The starting design was an 86-residue minibinder that rested its first and third helices against a putative quinol monooxygenase from Clostridiaceae. All structures and binding outcomes described here were computed, and none was measured in an experiment.

Target sequence: MLTVVAKAIVKEEKIEEFKKYADEIIKETRKEEGNISYNLYEDSKNSNILTFIEFWRSEEDLQKHFNSKHFKEILPKMGELQKSETEINIYKEIR

Starting binder: MKLSKKELSERLKRAVDLLSKLSERLKDRAEEFKNDPEALEEAKEEAKELVKKQFMKGVSEEEAEKLLRNVFYTYDKIFTFFFQSQ

The two are predicted to dock like this:
Amino acid sequence: MLTVVAKAIVKEEKIEEFKKYADEIIKETRKEEGNISYNLYEDSKNSNILTFIEFWRSEEDLQKHFNSKHFKEILPKMGELQKSETEINIYKEIR
Amino acid sequence: MKLSKKELSERLKRAVDLLSKLSERLKDRAEEFKNDPEALEEAKEEAKELVKKQFMKGVSEEEAEKLLRNVFYTYDKIFTFFFQSQ
């Protein structure tokens, strides 16, 4: 089981637009058989810091997600709304 | 030359699609990369250069790099994860 933490620092004036694209990718990603959960979180003190926390069944399933139409189409659209690169970290649960 | 929002979005979509296809082709070379990490880095850089060249019509290389920065970072992270774990 894998955990993905993808943190985005969004341009303040683009937060609502970012959330609209997030709704699209969340809807399609949750349909993937290997997706256990896929949620967007707001930093408790900084509303422009938005983080996806994702749980995936396997590396193979995560790879299918990265090759999916919804990931490939929506990723660059969300990237245009950010101040910087998406910080992506992938974890294996050990406890 | 300045790109419209629509043209930029279309170019970025094509850049992501091309990079994804090149990334899949690199999996066919996984055994080679296992024994030659420098070859993996060269192949990743070559893929980025092909994507930049396709993207650059009407923009400088420097501008293309800035516009593709999040895509390249994301795919580099993806590559590192899958090739290190294989």

The binder's first helix lay along a helical face of the target, making polar contacts with target Gln63, Asn67, Lys72 and Glu73 and covering Pro76. Its third helix met a hydrophobic patch around target Phe66, Phe71 and Leu75, and ran beside the loop and strand spanning target Glu85 to Ile90. Each variant below carried substitutions in the best binder so far, called the parent.

## Ser20→Thr and Phe81→Leu

Binder Ser20 hydrogen-bonded to target Asn67, while Phe81 sat against target Leu2, Glu59 and Ile90. Together, Ser20→Thr and Phe81→Leu made predicted binding weaker. The variant could not be placed reliably on the target. Leucine may have filled the aromatic ring's space poorly, but the effects of the two substitutions could not be separated.

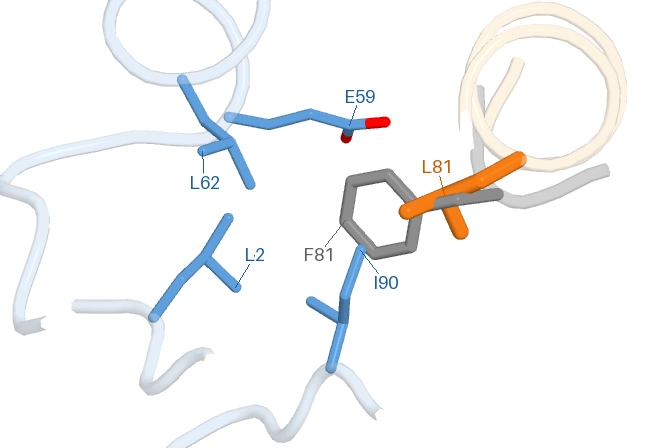
Binder Phe81→Leu, with the old side chain in gray, the new one in orange, and target Leu2, Glu59, Leu62 and Ile90 in blue. Throughout, dashed lines are the polar contacts of just the one model drawn; the text counts only contacts that most of the models share.

## Glu24→Thr

Binder Glu24 also hydrogen-bonded to target Asn67. The modelled interaction between the target and the Glu24→Thr variant was essentially unaffected, and the parent stayed. The shorter threonine only grazed Asn67, while binder Tyr75 picked up contacts with target Phe66 and Leu75. The glutamate's bond seemed either dispensable or offset by such shifts.

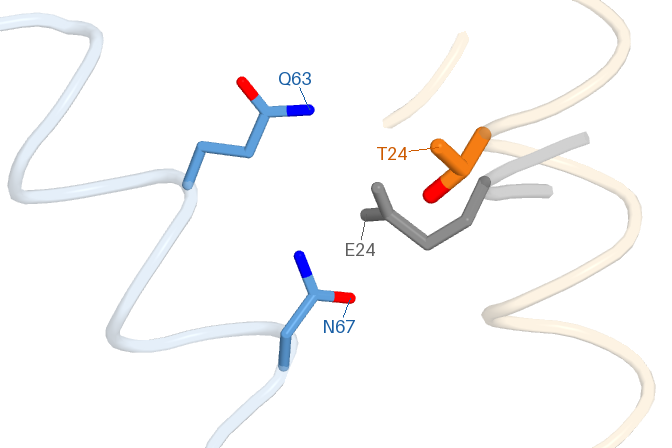
Binder Glu24→Thr beside target Gln63 and Asn67.

## Asn70→Val

In the third helix, binder Asn70 touched target Gly79 and hydrogen-bonded to both the backbone and side chain of target Thr86. The computed binding call for Asn70→Val was no change, so asparagine remained. Valine kept the Gly79 contact without the hydrogen bonds, and binder Arg69 gained a bond to the backbone of target Lys83. A compact side chain was apparently enough here.

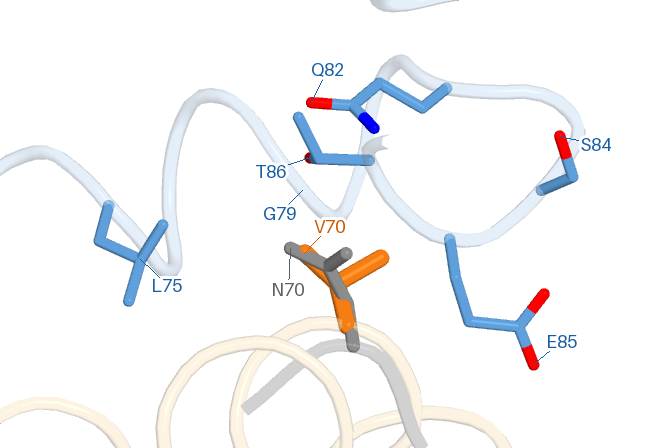
Binder Asn70→Val among target Leu75, Gly79, Gln82, Ser84, Glu85 and Thr86.

## Leu8→Tyr and Val16→Leu

On the first helix, binder Leu8 skimmed target Glu80, and Val16 nestled against target Lys72 and Pro76. In the prediction, the variant with Leu8→Tyr and Val16→Leu seemed to bind less strongly than the parent. No dependable bound arrangement emerged. Both side chains grew, so crowding at either position was a possible cause.

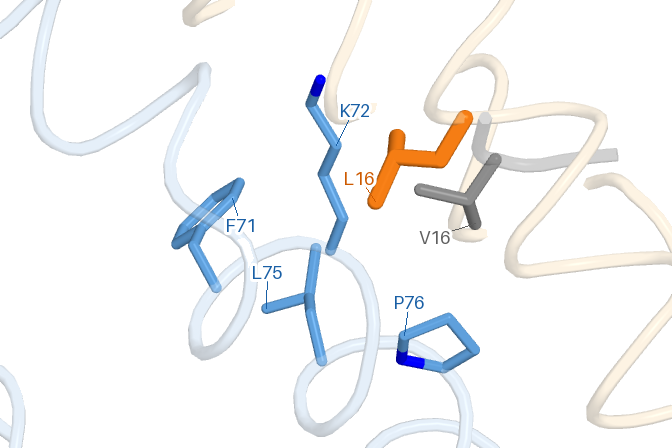
Binder Val16→Leu with target Phe71, Lys72, Leu75 and Pro76.

## Asn70→Gln

Asn70→Gln lengthened the binder side chain that bonded to target Thr86. The predicted effect was a probable impairment, and the binder's placement was too uncertain to read contacts from. Since valine had been tolerated without any amide, glutamine's extra length beside the target loop was a likelier problem than lost hydrogen bonds.

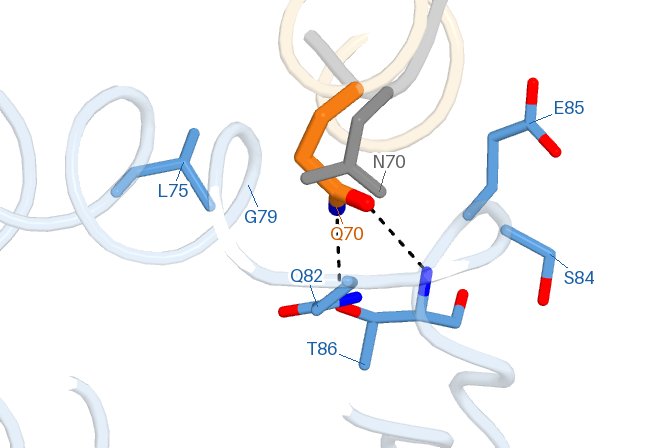
Binder Asn70→Gln among target Leu75, Gly79, Gln82, Ser84, Glu85 and Thr86.

## Leu8→Arg and Ser23→His

Binder Leu8 offered target Glu80 only a glancing hydrophobic touch, and binder Ser23 had no consistent partner. Leu8→Arg with Ser23→His made predicted binding far stronger, and this variant became the parent. Arg8 formed a salt bridge with Glu80, while His23 leaned on target Gln63. A positive charge plausibly suited the glutamate better than leucine had, though this pairing alone could not divide the credit.

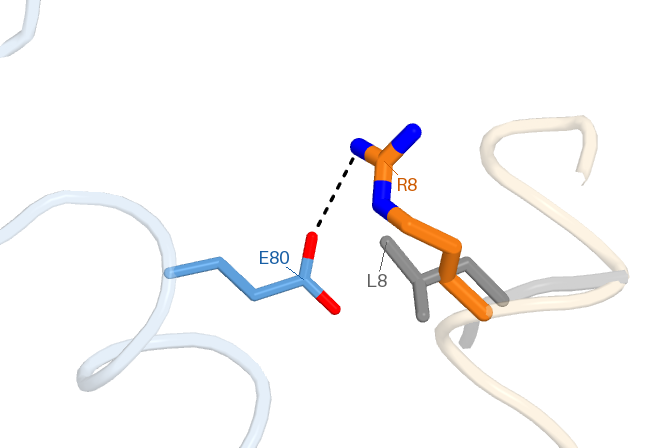
Binder Leu8→Arg facing target Glu80.

## Lys77→Trp

Binder Lys77 lay against target Ile88 and hydrogen-bonded to its backbone. With Lys77→Trp, the modelled interaction suffered. Tryptophan reached target Phe66, Ile88 and Ile90, but the backbone bond vanished, binder Thr74 lost target Ile88, and binder Phe81 lost target Leu2. The bulky ring probably cost more in polar bonding and neighboring fit than it repaid in hydrophobic contact.

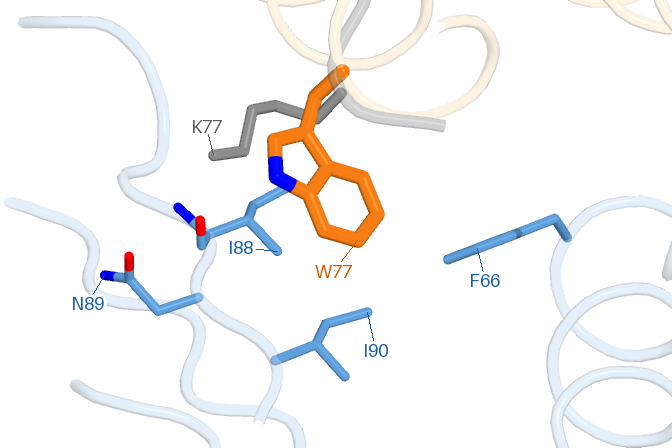
Binder Lys77→Trp with target Phe66, Ile88, Asn89 and Ile90.

## Arg8→Lys and Thr74→Ile

Binder Arg8 paired with target Glu80, and Thr74 fitted against target Leu75 and Ile88. The computed call for Arg8→Lys with Thr74→Ile was a loss. Lysine kept the charge but scarcely reached Glu80. Ile74 touched target Leu75 and Thr86 but no longer Ile88, whose backbone bond to binder Lys77 also disappeared. Either the shorter reach or the disturbed strand contact could have been responsible.

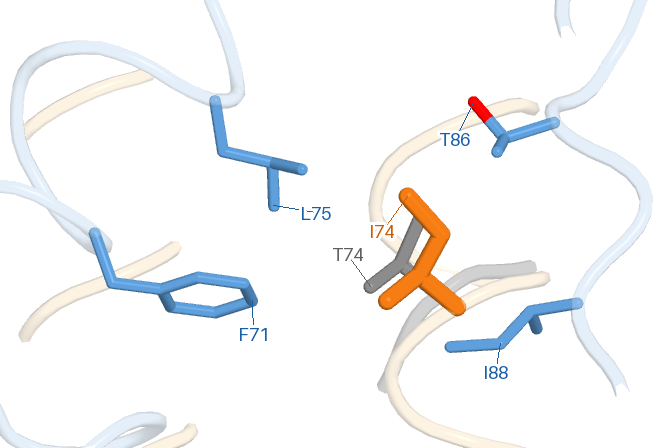
Binder Thr74→Ile with target Phe71, Leu75, Thr86 and Ile88.

## Arg8→Phe

Arg8→Phe put an uncharged ring in place of the binder's partner for target Glu80. As modelled, this variant seemed to bind far less strongly than the parent. Phenylalanine still lay against Glu80 but could form no salt bridge, and binder His23 lost touch with target Gln63. So large a drop from one substitution suggested that this position needed charge pairing more than simple contact.

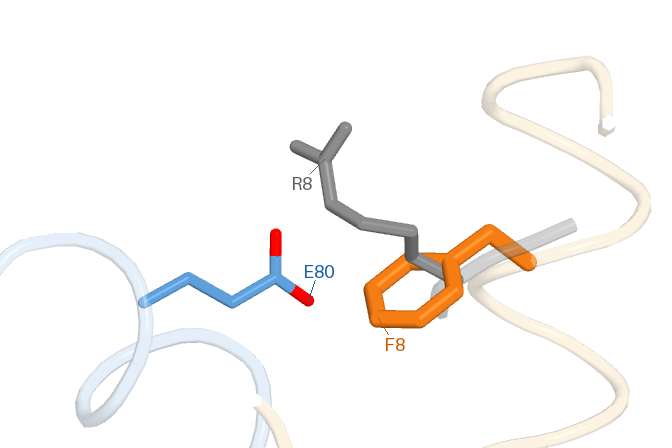
Binder Arg8→Phe facing target Glu80.

## Lys5→Ile and Tyr73→Asn

Binder Lys5 brushed target Glu17, while Tyr73 covered target Glu85 and Thr86. Lys5→Ile with Tyr73→Asn was predicted to be a probable wash, and neither was kept. Ile5 found no lasting contact. Asn73 stayed against Glu85 and hydrogen-bonded to the Thr86 backbone, perhaps making up for the missing ring.

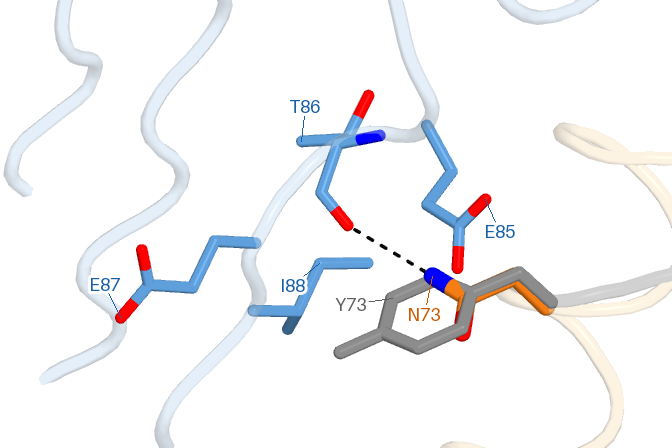
Binder Tyr73→Asn alongside target Glu85, Thr86, Glu87 and Ile88.

## Ser9→Asn and His23→Tyr

Binder Ser9 only just reached target Lys77, and His23 rested on target Gln63. Ser9→Asn with His23→Tyr made predicted binding no different, leaving the parent in place. Asn9 settled against target Lys77, but Tyr23 had no steady partner and binder Glu24 lost its bond to target Asn67. New contacts from binder Val71 and Tyr75 may have helped balance the losses, or His23 may have contributed little.

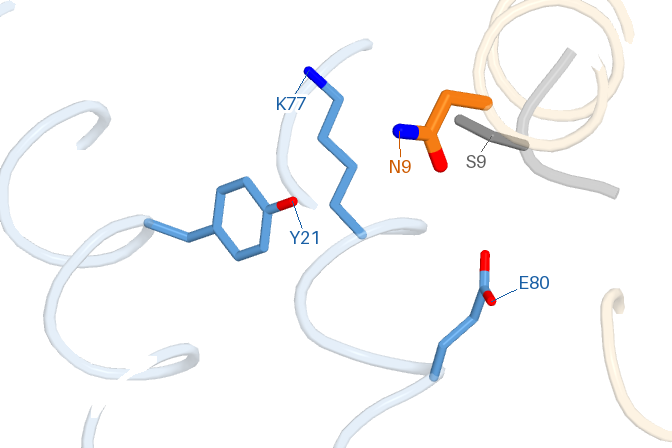
Binder Ser9→Asn near target Tyr21, Lys77 and Glu80.

## Arg69→Lys and Thr74→Ile

Binder Arg69 formed a salt bridge with target Glu85, and Thr74 touched target Leu75 and Ile88. The predicted interaction suffered when Arg69→Lys was combined with Thr74→Ile. Lys69 preserved the salt bridge, but Ile74 again traded target Ile88 for Thr86, and binder Lys77 again lost its backbone bond. The repeated pattern cast suspicion on the larger isoleucine.

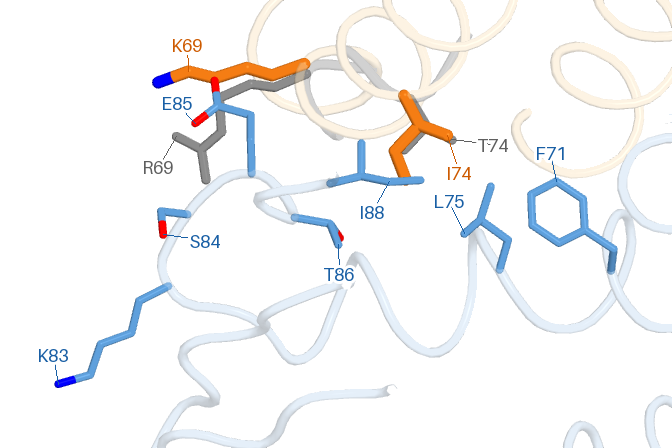
Binder Thr74→Ile and Arg69→Lys with target Phe71, Leu75, Lys83, Ser84, Glu85, Thr86 and Ile88.

## Ser9→Ile

The binder's small, polar Ser9 made only marginal contact with target Lys77. The computed binding call for Ser9→Ile was a gain, and the variant became the parent. Isoleucine tucked against target Pro76, Lys77 and Glu80, probably covering the proline ring and the nonpolar stems of the charged residues more fully than serine or asparagine could. That apparently outweighed binder Val16 leaving Pro76 and binder Lys13 sitting near the like charge of target Lys77.

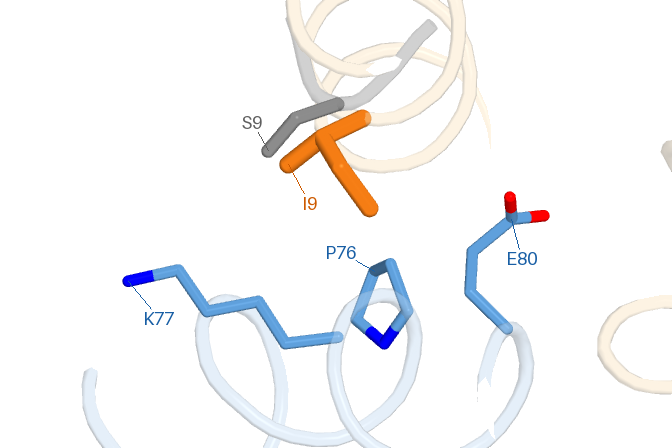
Binder Ser9→Ile with target Pro76, Lys77 and Glu80.

## Lys5→Thr

In this parent, binder Lys5 formed a salt bridge with target Glu17. The Lys5→Thr variant seemed, by prediction, to bind about as strongly, and it was not carried forward. Threonine made no persistent contact, while binder Phe82 gained one with target Leu62. The salt bridge near the binder's tip was probably worth little, unlike the one at Arg8.

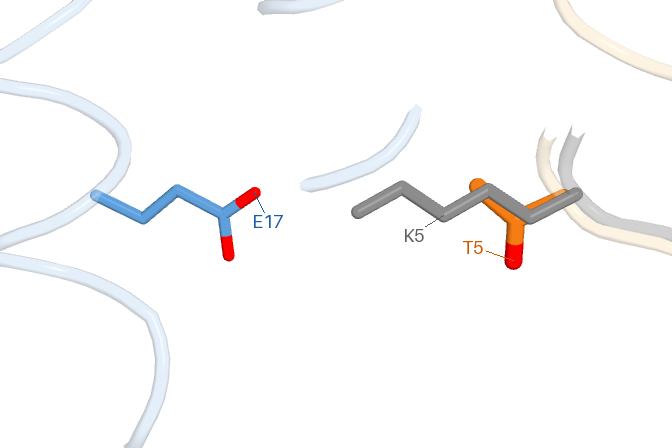
Binder Lys5→Thr near target Glu17.

## Glu24→Asp and Ile78→Gln

Binder Glu24 bonded to target Asn67, and Ile78 pressed against the rings of target Phe66 and Phe71. The prediction for Glu24→Asp with Ile78→Gln was a probable impairment, and a large one. Asp24 hardly reached Asn67, Gln78 kept only Phe66, and binder Leu12 lost target Glu80. Because shortening position 24 to threonine had been tolerated, a polar amide in the aromatic patch was the likelier cause, although it was not tried alone.

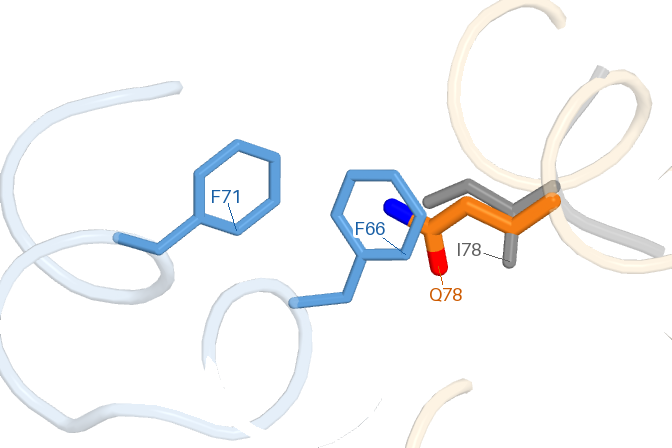
Binder Ile78→Gln against target Phe66 and Phe71.

## Arg69→Lys

Binder Arg69 now lay against target Glu85 without a salt bridge. On its own, Arg69→Lys made predicted binding no different, and the parent was retained. Lysine formed a salt bridge with Glu85, while binder Lys27 lost its packing against target Gln63. This tolerance supported the inference that Thr74→Ile had caused the earlier loss when the two were paired.

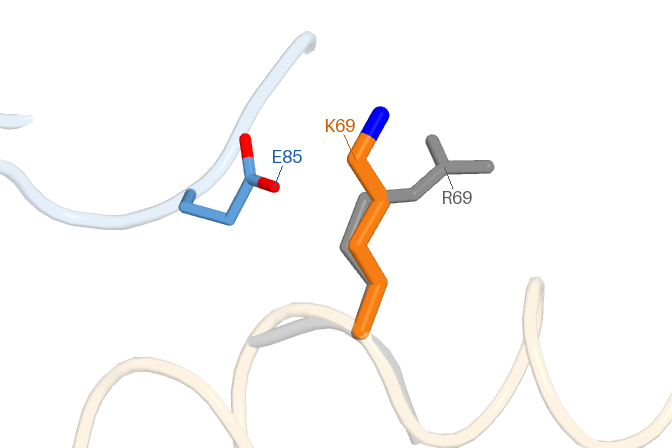
Binder Arg69→Lys beside target Glu85.

## What the target wanted

The best design carried Leu8→Arg, Ser9→Ile and Ser23→His, and was predicted to bind far better than the start.

Final binder: MKLSKKERIERLKRAVDLLSKLHERLKDRAEEFKNDPEALEEAKEEAKELVKKQFMKGVSEEEAEKLLRNVFYTYDKIFTFFFQSQ

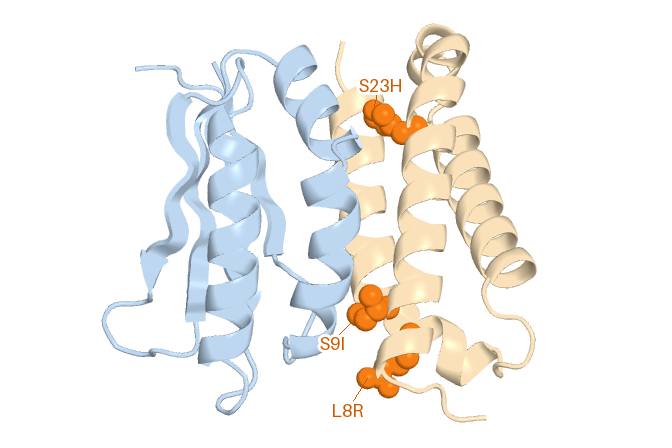
The whole final complex, with the target in pale blue, the binder in pale orange, and side chains that differ from the start as orange spheres.

On the binder's first helix, the predictions favored arginine at position 8, with the charge and reach to pair with target Glu80, and hydrophobic isoleucine at position 9 against target Pro76, Lys77 and Glu80. Farther along, binder Asp17 paired with target Lys72, and binder Ser20, His23, Glu24 and Lys27 offered polar partners to target Asn67 and Gln63.

On the third helix, they favored a compact residue at position 70, small Thr74 beside target Ile88, and binder Lys77 bonded to that strand's backbone. Hydrophobic Ile78, Phe81 and Phe82 of the binder covered the patch around target Phe66, Phe71 and Ile90. Binder positions 5, 23, 24, 69 and 73 each accepted a replacement with little predicted effect.

The clearest things to avoid were phenylalanine at binder position 8, glutamine at 70 and tryptophan at 77. Paired substitutions also argued against extra bulk at 74 and polarity at 78. Overall, the predictions rewarded giving loosely engaged positions a chemically suitable side chain while leaving the close fit along the target's strand undisturbed.